# Fitting an antibody to a Rhizobium response regulator

The surface this antibody Fv covers is a patch of helices and loops on a response regulator transcription factor from Rhizobium, formed by residues from both ends of the target sequence.

Target: MQDTTIHITPREKEVLQLQCEGKTAAEMSTILSLSAHTVRTYQARIKEKAGVYKDTALVAFAFRHGWVE

Starting antibody: VH: QVQLQESGPGLVKPSETLSLTCSVSGASISNNSNIWIRQPAGKGLEWIGRFPQRLDTAYNPSLRSRVTMSVDTSKNQFSLKLTSVTAADTAVYYCARLTYIDETGRFEEYWGQGTLVTVSS VL: DIQMTQSPATLSASVGDRVSITCRASQSIGKRLAWYQQKPGKAPKLLIYKASTLESGVPSRFSGSGSGSEFTLTISSLQPDDFAIYYCQQRGINTSTFGQGTKVEIK

Folding the sequences together gives this model.
């Protein structure tokens, strides 16, 4: 298998989408009705799954792979 | 330069499976978001699903139980299957793709010309 | 899921008119909104993405505005080539939804 599918939950995908739009953690917390801790947890899980270590690298990764439009 | 073309049977019997393939030329399929859209005659556009690179396929919830999308990188093709079809599935089917250009989220969007699939006895 | 409601369903106008089409989302979609033009027998053509960014090659008489849940496509001076059906589309990571379309026809 050349590509491994990265499984990201629907709520994690919503956090990623807002992050790629430039929303802050506080804005995401309000929009999604999540605690700031939960937002940061989701961001950390997505970075780990994607194999990137910085928020800016995650955003670039998401656009390169067509995860966000 | 980049071209997409839909192919598959134009006529499908009720209760059977509709199968379509989108052939892509001028670019690699593995670096994109691949999309299927349909349009019944005289009606609006309906998004069927999107298959991004290395992420689960996203499906229209109203079709999810009947839809499968797949990719064949060796043939540079992506495909759609829709099971248990009825006359309501008669439509022009389009494939499309988004190609990421740069870090600002700019993309190019390409569409096939569309192929009519009729569901009839 | 997110519903997209376009208005009006049909718009009758003359060449040279300024026309506007509205698209409303059932929940906030930020600026994740695209506009398409479609002519009979042809695939949709992207006009605008990210609510207000004009696609390459699209005439400047087309413009988009809005964010959140209300969006407008404006044609500043209608041309004969602009009589077509227009669709909005929300573009989410989990789903995408088209509006039901607005037909712009000759008055």
């Amino acid at each position: 298998m050349q590509d491994t599918t990265i499984h990201i939950t629907p709520r994690e995908k919503e956090v990623l989408q807002l992050q790629c739009e430039g929303k802050t953690a506080a804005e995401m917390s309000t929009i999604l009705s999540l605690s700031a801790h939960t937002v940061r947890t989701y961001q950390a899980r997505i970075k780990e799954k994607a194999g990137v270590y910085k928020d800016t690298a995650l955003v670039a990764f998401a656009f390169r792979h067509g995860w966000v439009e | 330069q980049v071209q997409l073309q839909e192919s598959g049977p134009g006529l499908v019997k009720p209760s059977e499976t509709l199968s379509l393939t989108c052939s892509v030329s001028g670019a690699s399929i593995s670096n994109n978001s691949n999309i299927w859209i349909r349009q019944p005659a005289g009606k609006g556009l309906e998004w069927i699903g999107r298959f991004p690179q290395r992420l689960d396929t996203a499906y229209n919830p109203s079709l999810r139980s009947r839809v499968t999308m797949s990719v064949d990188t060796s043939k540079n093709q992506f495909s759609l299957k829709l099971t248990s079809v009825t006359a309501a599935d008669t439509a022009v089917y389009y494939c499309a793709r988004l190609t990421y250009i740069d870090e600002t989220g700019r993309f190019e969007e390409y569409w096939g010309q569309g192929t009519l699939v009729t569901v009839s006895s | 899921d997110i519903q997209m409601t376009q208005s009006p369903a049909t718009l009758s106008a003359s060449v040279g008119d300024r026309v506007s089409i509205t698209c409303r989302a059932s929940q906030s979609i930020g600026k994740r909104l695209a506009w398409y033009q479609q002519k009979p027998g042809k695939a949709p053509k992207l006009l605008i993405y990210k609510a207000s960014t004009l696609e390459s090659g699209v005439p400047s008489r087309f413009s988009g505005s809005g964010s959140g849940s209300e969006f407008t496509l404006t044609i500043s001076s209608l041309q004969p080539d602009d009589f077509a059906i227009y669709y909005c589309q929300q573009r989410g990571i989990n789903t995408s939804t088209f509006g039901q379309g607005t037909k712009v026809e000759i008055k």

Numbering is sequential along each chain. Antibody residues are marked heavy-chain or light-chain, and unmarked residues belong to the target. Every structure here is computed, and every effect comes from comparing predicted interfaces, with nothing measured. Each candidate mutates the working design, the best one so far.

## Around H7, E69 and R64

Heavy-chain D56 hydrogen-bonds to H7. Would you estimate that heavy-chain D56K strengthens, weakens or preserves binding?

It weakens predicted binding greatly, leaving no reliable pose. Reversing the charge near the target's K13 plausibly creates repulsion.

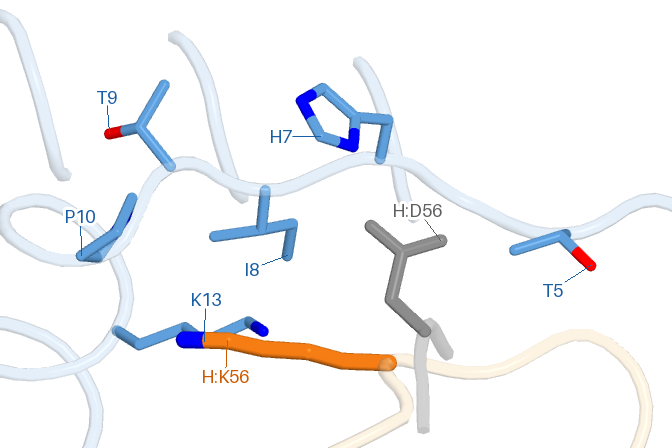
Heavy-chain D56K is overlaid on the earlier pose near H7 and K13, with the old side chain gray, the new one orange and target residues blue. Dashes in these pictures mark polar contacts in a single prediction; a bond that most other predictions lack is treated as absent in the text.

Light-chain R91 lies against E69 and forms a salt bridge with it. Which way does affinity move with light-chain R91A?

Sharply downward, in the prediction, and the antibody's placement becomes uncertain. Alanine has neither the reach nor the charge to pair with glutamate, which suggests that this salt bridge is an anchor.

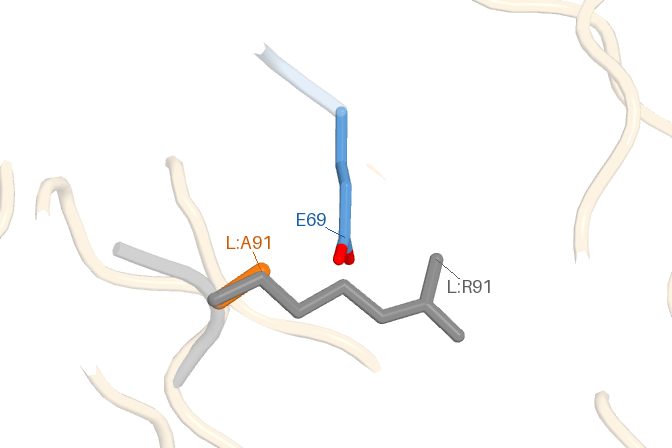
Light-chain R91A is overlaid beside E69.

Heavy-chain P52 rests on W67, and heavy-chain Y100 on F63 and R64. True or false: heavy-chain P52A with Y100D would boost affinity?

False; predicted affinity plunges, and no dependable complex emerges. Losing proline may loosen its loop, while aspartate is a poor partner for the ring of F63. Either could be responsible.

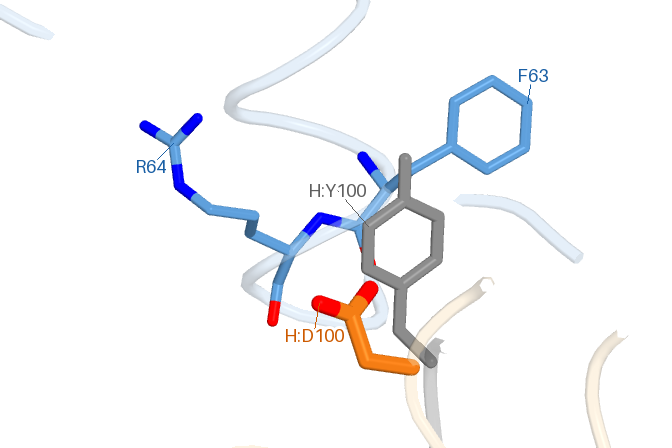
Heavy-chain Y100D is overlaid near F63 and R64.

Heavy-chain N31 only grazes R64. Would heavy-chain N31D be preferred over the working design?

No; neither is predicted to bind better, so the starting design stays. The aspartate finds no lasting contact. Heavy-chain N32 gains hydrogen bonds to the backbone of F63 and R64 while heavy-chain R54 loses its bond to T4, changes that may offset each other.

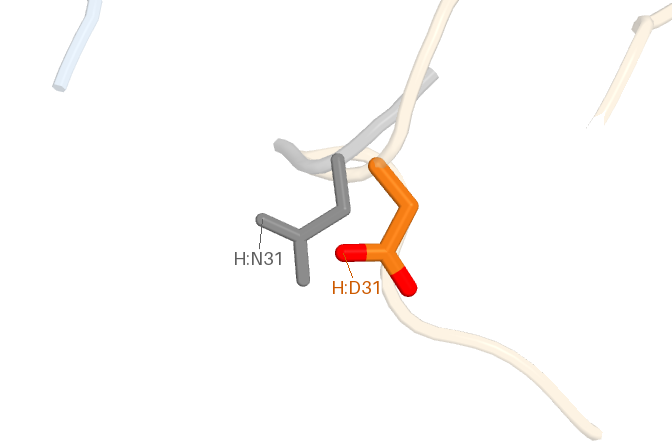
Heavy-chain N31D appears with no target residue close enough to draw.

Heavy-chain D56 still bonds to H7, and light-chain G92 brushes Q17. Does heavy-chain D56R with light-chain G92K strengthen, weaken or preserve binding?

It weakens it severely, by this estimate, with no trustworthy pose. Both positive replacements at heavy-chain position 56 fit the idea of repulsion from K13, although a lysine in place of glycine could also strain the light-chain loop.

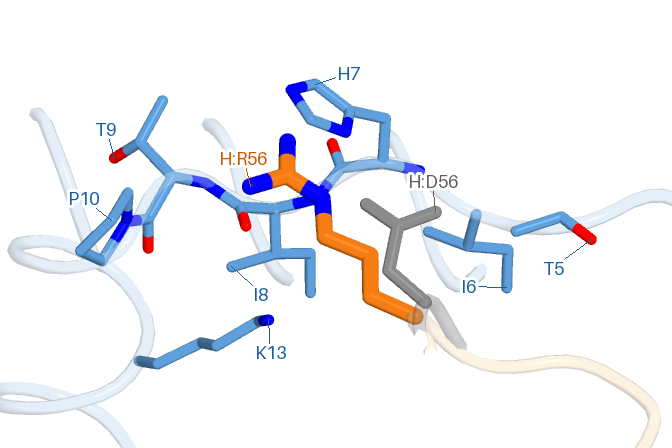
Heavy-chain D56R is overlaid near H7, P10 and K13.

## H65 and the helix bearing Q17

Heavy-chain Q53 lies against H65 and uses its backbone to hydrogen-bond with H65 and W67, while heavy-chain D102 has no stable contact. Where does affinity go with heavy-chain Q53F and D102E?

Upward, as modelled, and both mutations enter the working design. Phenylalanine keeps the packing and the backbone bonds, which need no particular side chain. Glutamate, one carbon longer than aspartate, reaches R64 to form a salt bridge. That is a plausible source of the gain, though neither mutation is tested alone.

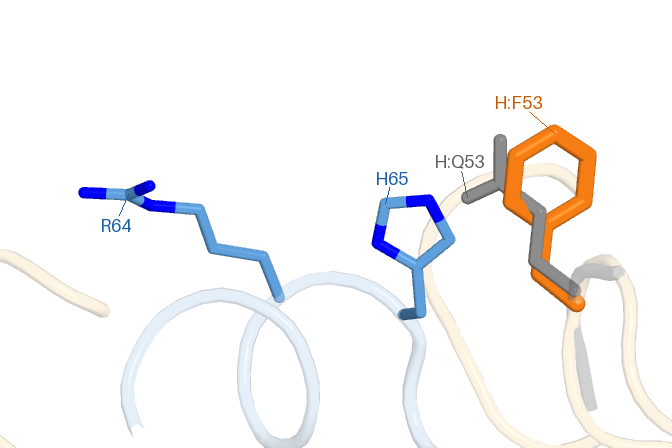
Heavy-chain Q53F is shown with R64 and H65.

Heavy-chain L98 touches E69. Light-chain I93 nestles against K13, Q17 and W67, with its backbone bonded to Q17. True or false: heavy-chain L98F with light-chain I93Y would raise affinity?

False; computed affinity falls steeply, and the pose is unresolved. The larger aromatic rings may crowd one or both sites.

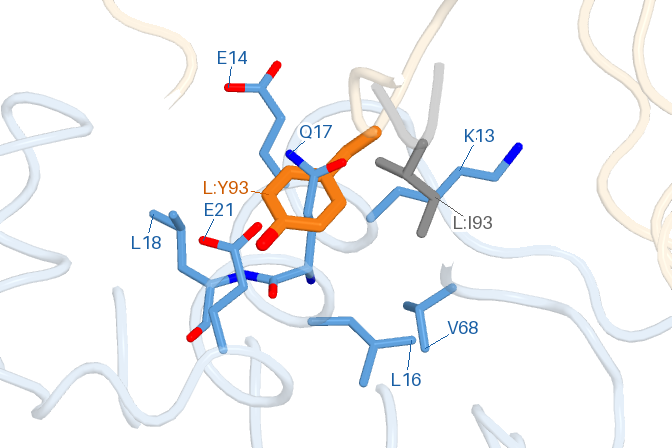
Light-chain I93Y is overlaid among K13, Q17 and V68.

Heavy-chain R54 pairs backbones with I6 and leans on I6 and H65. Light-chain R32 lies along Q17 and forms a salt bridge with E21. Would heavy-chain R54N with light-chain R32H be preferred?

No, the working design is predicted to bind far better, and the candidate cannot be placed reliably. Both replacements are shorter, and a mostly neutral histidine is unlikely to sustain the E21 salt bridge.

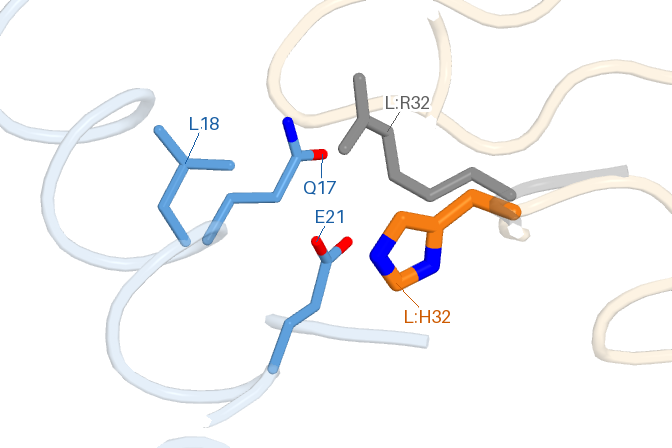
Light-chain R32H is overlaid near Q17, L18 and E21.

Light-chain N94 sits against K13. What is your estimate for light-chain N94L: stronger, weaker or unchanged binding?

Stronger, by this estimate, and the mutation is carried forward. Leucine touches P10 and E14 as well as K13. It probably suits the nonpolar surface made by the proline ring and the carbon stems of the two charged residues.

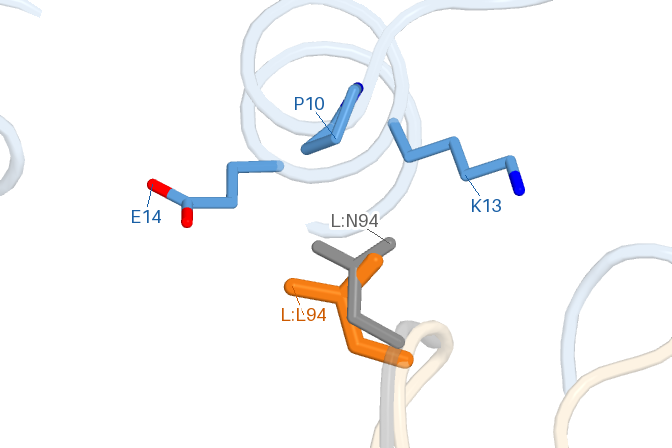
Light-chain N94L is shown with P10, K13 and E14.

Heavy-chain R54 now contacts D3, I6 and H65 and bonds to the backbone of T4 and I6. Light-chain R32 still meets Q17 and E21. Which way does affinity move with heavy-chain R54H and light-chain R32E?

Far downward, in the prediction, with no credible pose. Glutamate would face the like charge of E21, and histidine lacks arginine's reach. The two arginines again change together, so their contributions cannot be separated.

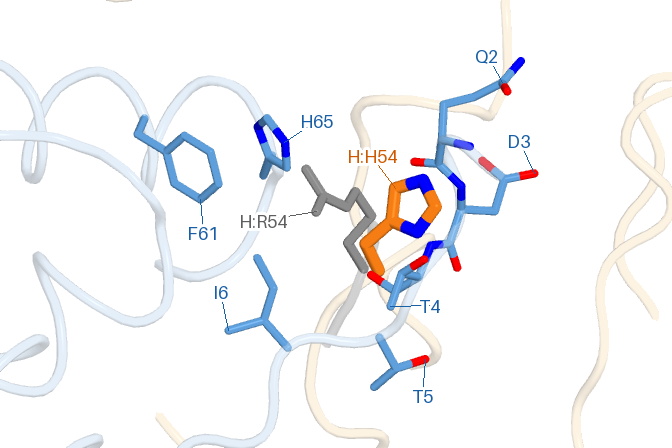
Heavy-chain R54H is overlaid near D3, T4, I6 and H65.

## The backbone from R64 to W67

Heavy-chain N31 skims R64 and H65, and heavy-chain S33 rests on G66. True or false: heavy-chain N31S with S33A would boost affinity?

True, predicted affinity rises, and both join the working design. The new serine only grazes R64, alanine stays on G66, and heavy-chain N32 between them gains a backbone-to-backbone hydrogen bond with R64. Together, the smaller side chains may let the loop settle more snugly.

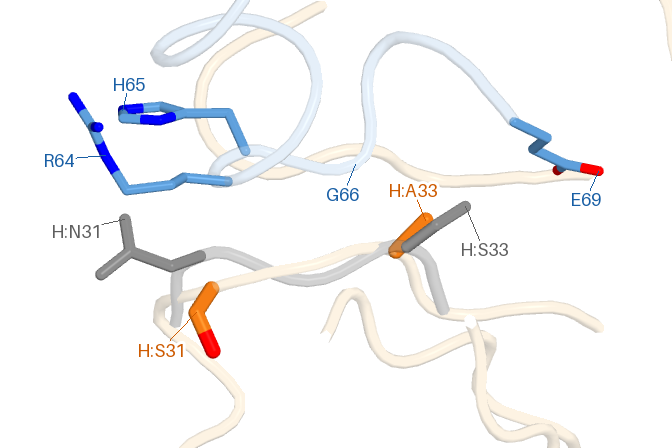
Heavy-chain N31S and S33A are shown with R64, H65, G66 and E69.

Heavy-chain R50 bonds to the backbone of G66 and W67 and forms a salt bridge with E69. Heavy-chain L55 sits among I8, K13 and W67. Would heavy-chain R50L with L55N be preferred?

No, the working design is expected to bind much better, and the candidate finds no convincing pose. The pair removes a charge from a polar site and puts a polar amide in a largely oily one, so either mismatch could be costly.

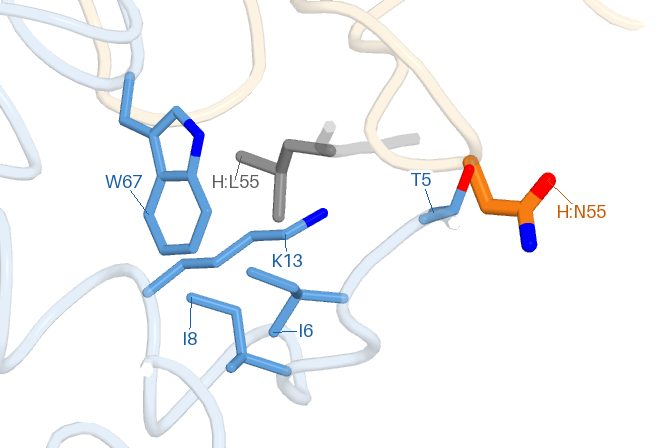
Heavy-chain L55N is overlaid near I8, K13 and W67.

Heavy-chain N32 pairs backbones with R64. Does heavy-chain N32G strengthen, weaken or preserve binding?

It weakens it greatly, by this estimate. Glycine only brushes R64, H65 and G66, the backbone bond disappears, and heavy-chain R50 loses its packing against E69. Glycine's flexibility probably leaves the loop less well organized, so a side chain can matter even when the backbone makes the contact.

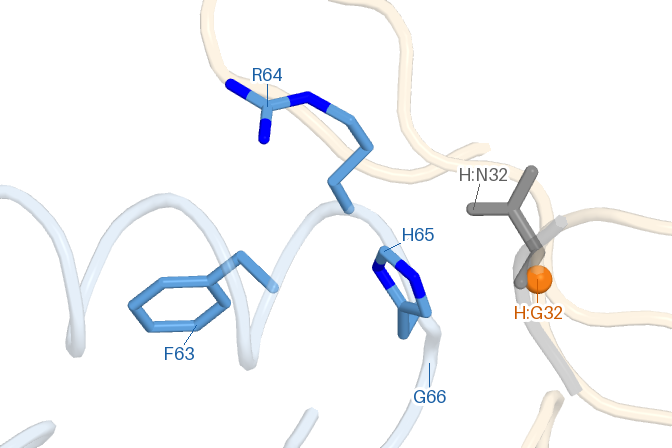
Heavy-chain N32G is shown with F63, R64, H65 and G66.

Light-chain G30 has no regular partner on the target. Where does affinity go when light-chain G30L accompanies heavy-chain N32G, at the residue bonded to R64?

Steeply downward, as computed. The R64 bond is again lost, and heavy-chain R54 slips off D3 and H65. Leucine makes only glancing contact with L18, E21 and K23, apparently too little to compensate.

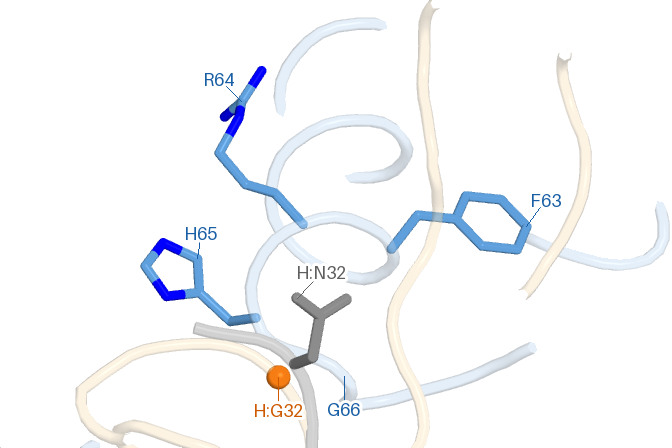
This candidate's heavy-chain N32G appears beside F63 through G66.

## Around K13 and F63

Heavy-chain A58 also lacks a steady contact. True or false: heavy-chain A58D, paired with the same heavy-chain N32G beside R64, would raise affinity?

False; predicted affinity drops, though less than in the other candidates with this glycine. Here the R64 backbone bond survives, so the cost may lie partly in loop flexibility itself. The new aspartate forms a salt bridge with K13, but heavy-chain D56 loses the one it makes there in the working design.

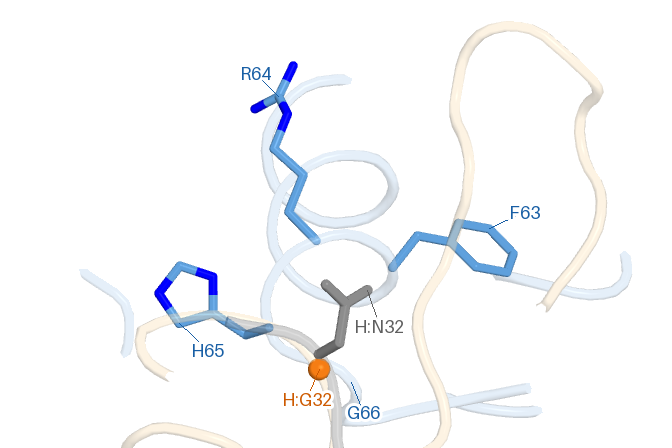
Heavy-chain N32G is drawn against F63, R64, H65 and G66.

Heavy-chain T57 makes no persistent contact. Would heavy-chain T57P be preferred over the working design?

No; predicted binding is about equal, and threonine stays. Proline also sits clear of the target, but its neighbors shift: heavy-chain F51 meets T5 and heavy-chain D56 bonds to T5 and I6, while heavy-chain R50 and R54 give up some contacts. The gains and losses seem to balance.

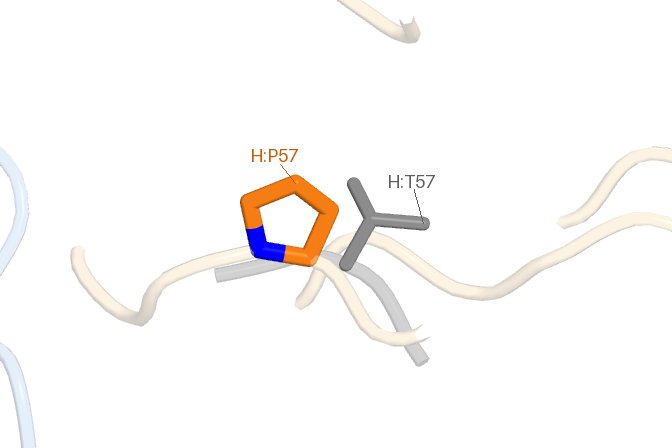
Heavy-chain T57P appears with no target residue near enough to include.

Neither heavy-chain T57 nor heavy-chain A58 holds the target steadily. Does heavy-chain T57P with A58D strengthen, weaken or preserve binding?

It preserves it, by this estimate, and the working design is unchanged. Aspartate again pairs with K13, while heavy-chain R50 loses its bonds to G66 and W67 and its packing against E69. A new salt bridge apparently brings little when contacts elsewhere give way.

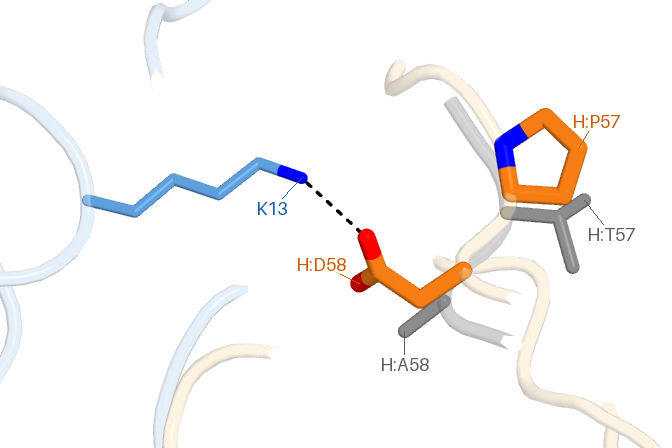
Heavy-chain T57P and A58D are shown with K13.

Heavy-chain Y100 lies against F63, and light-chain I93 touches K13 and Q17, its backbone bonded to the latter. Which way does affinity move with heavy-chain Y100V and light-chain I93N?

Far downward, as modelled, and no pose can be trusted. Valine cannot offer F63 an aromatic face, and asparagine gives up isoleucine's nonpolar surface. Either loss could explain the result.

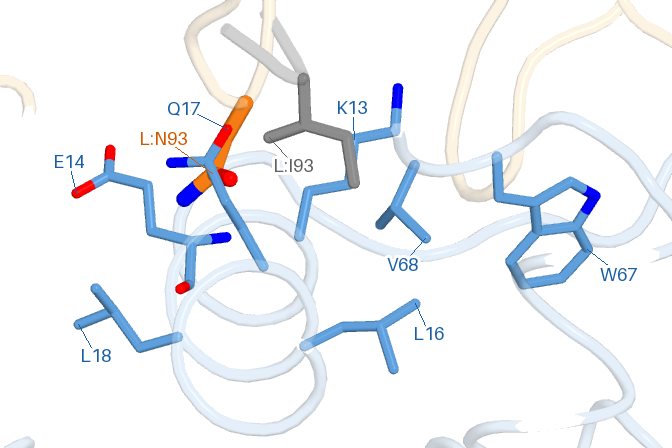
Light-chain I93N is overlaid near K13, Q17 and W67.

## The whole interface

The best design carries heavy-chain N31S, S33A, Q53F and D102E with light-chain N94L. It is predicted to bind far better than the starting antibody, through a confidently modelled interface.

Final antibody: VH: QVQLQESGPGLVKPSETLSLTCSVSGASISSNANIWIRQPAGKGLEWIGRFPFRLDTAYNPSLRSRVTMSVDTSKNQFSLKLTSVTAADTAVYYCARLTYIEETGRFEEYWGQGTLVTVSS VL: DIQMTQSPATLSASVGDRVSITCRASQSIGKRLAWYQQKPGKAPKLLIYKASTLESGVPSRFSGSGSGSEFTLTISSLQPDDFAIYYCQQRGILTSTFGQGTKVEIK

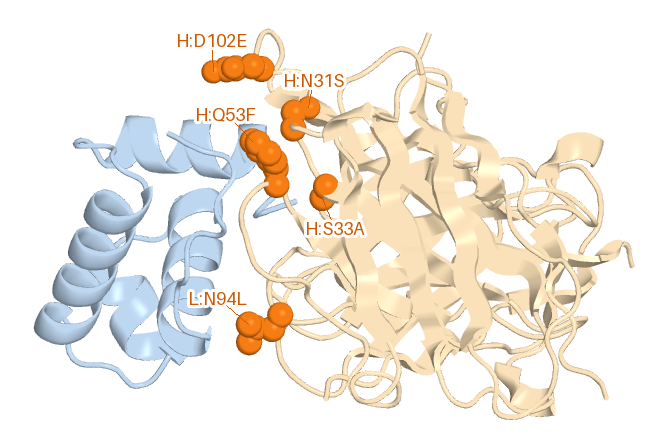
The final complex shows the target in pale blue and the antibody in pale orange, with side chains that differ from the start as orange spheres.

The predictions favor matching this target's charges. That means arginines at light-chain 91 and heavy-chain 50 for E69, arginine at light-chain 32 for E21, aspartate at heavy-chain 56 near K13, and glutamate at heavy-chain 102 for R64. Of these, only light-chain R91 and heavy-chain D56 are tested by single mutations.

They also favor well-fitted packing. Light-chain L94 across P10, K13 and E14 is the clearest case. Paired mutations suggest keeping medium-sized nonpolar side chains at light-chain 93 and heavy-chain 55 and 98, proline at heavy-chain 52, and aromatic rings at heavy-chain 53 and 100. Along the target's backbone, the preference is for heavy-chain R54 beside T4 and I6, and heavy-chain N32, flanked by small residues, beside R64.

The predictions argue against positive charge at heavy-chain 56 and glycine at heavy-chain 32, against shortening the interface arginines and, more tentatively, against bulky or polar replacements at light-chain 93.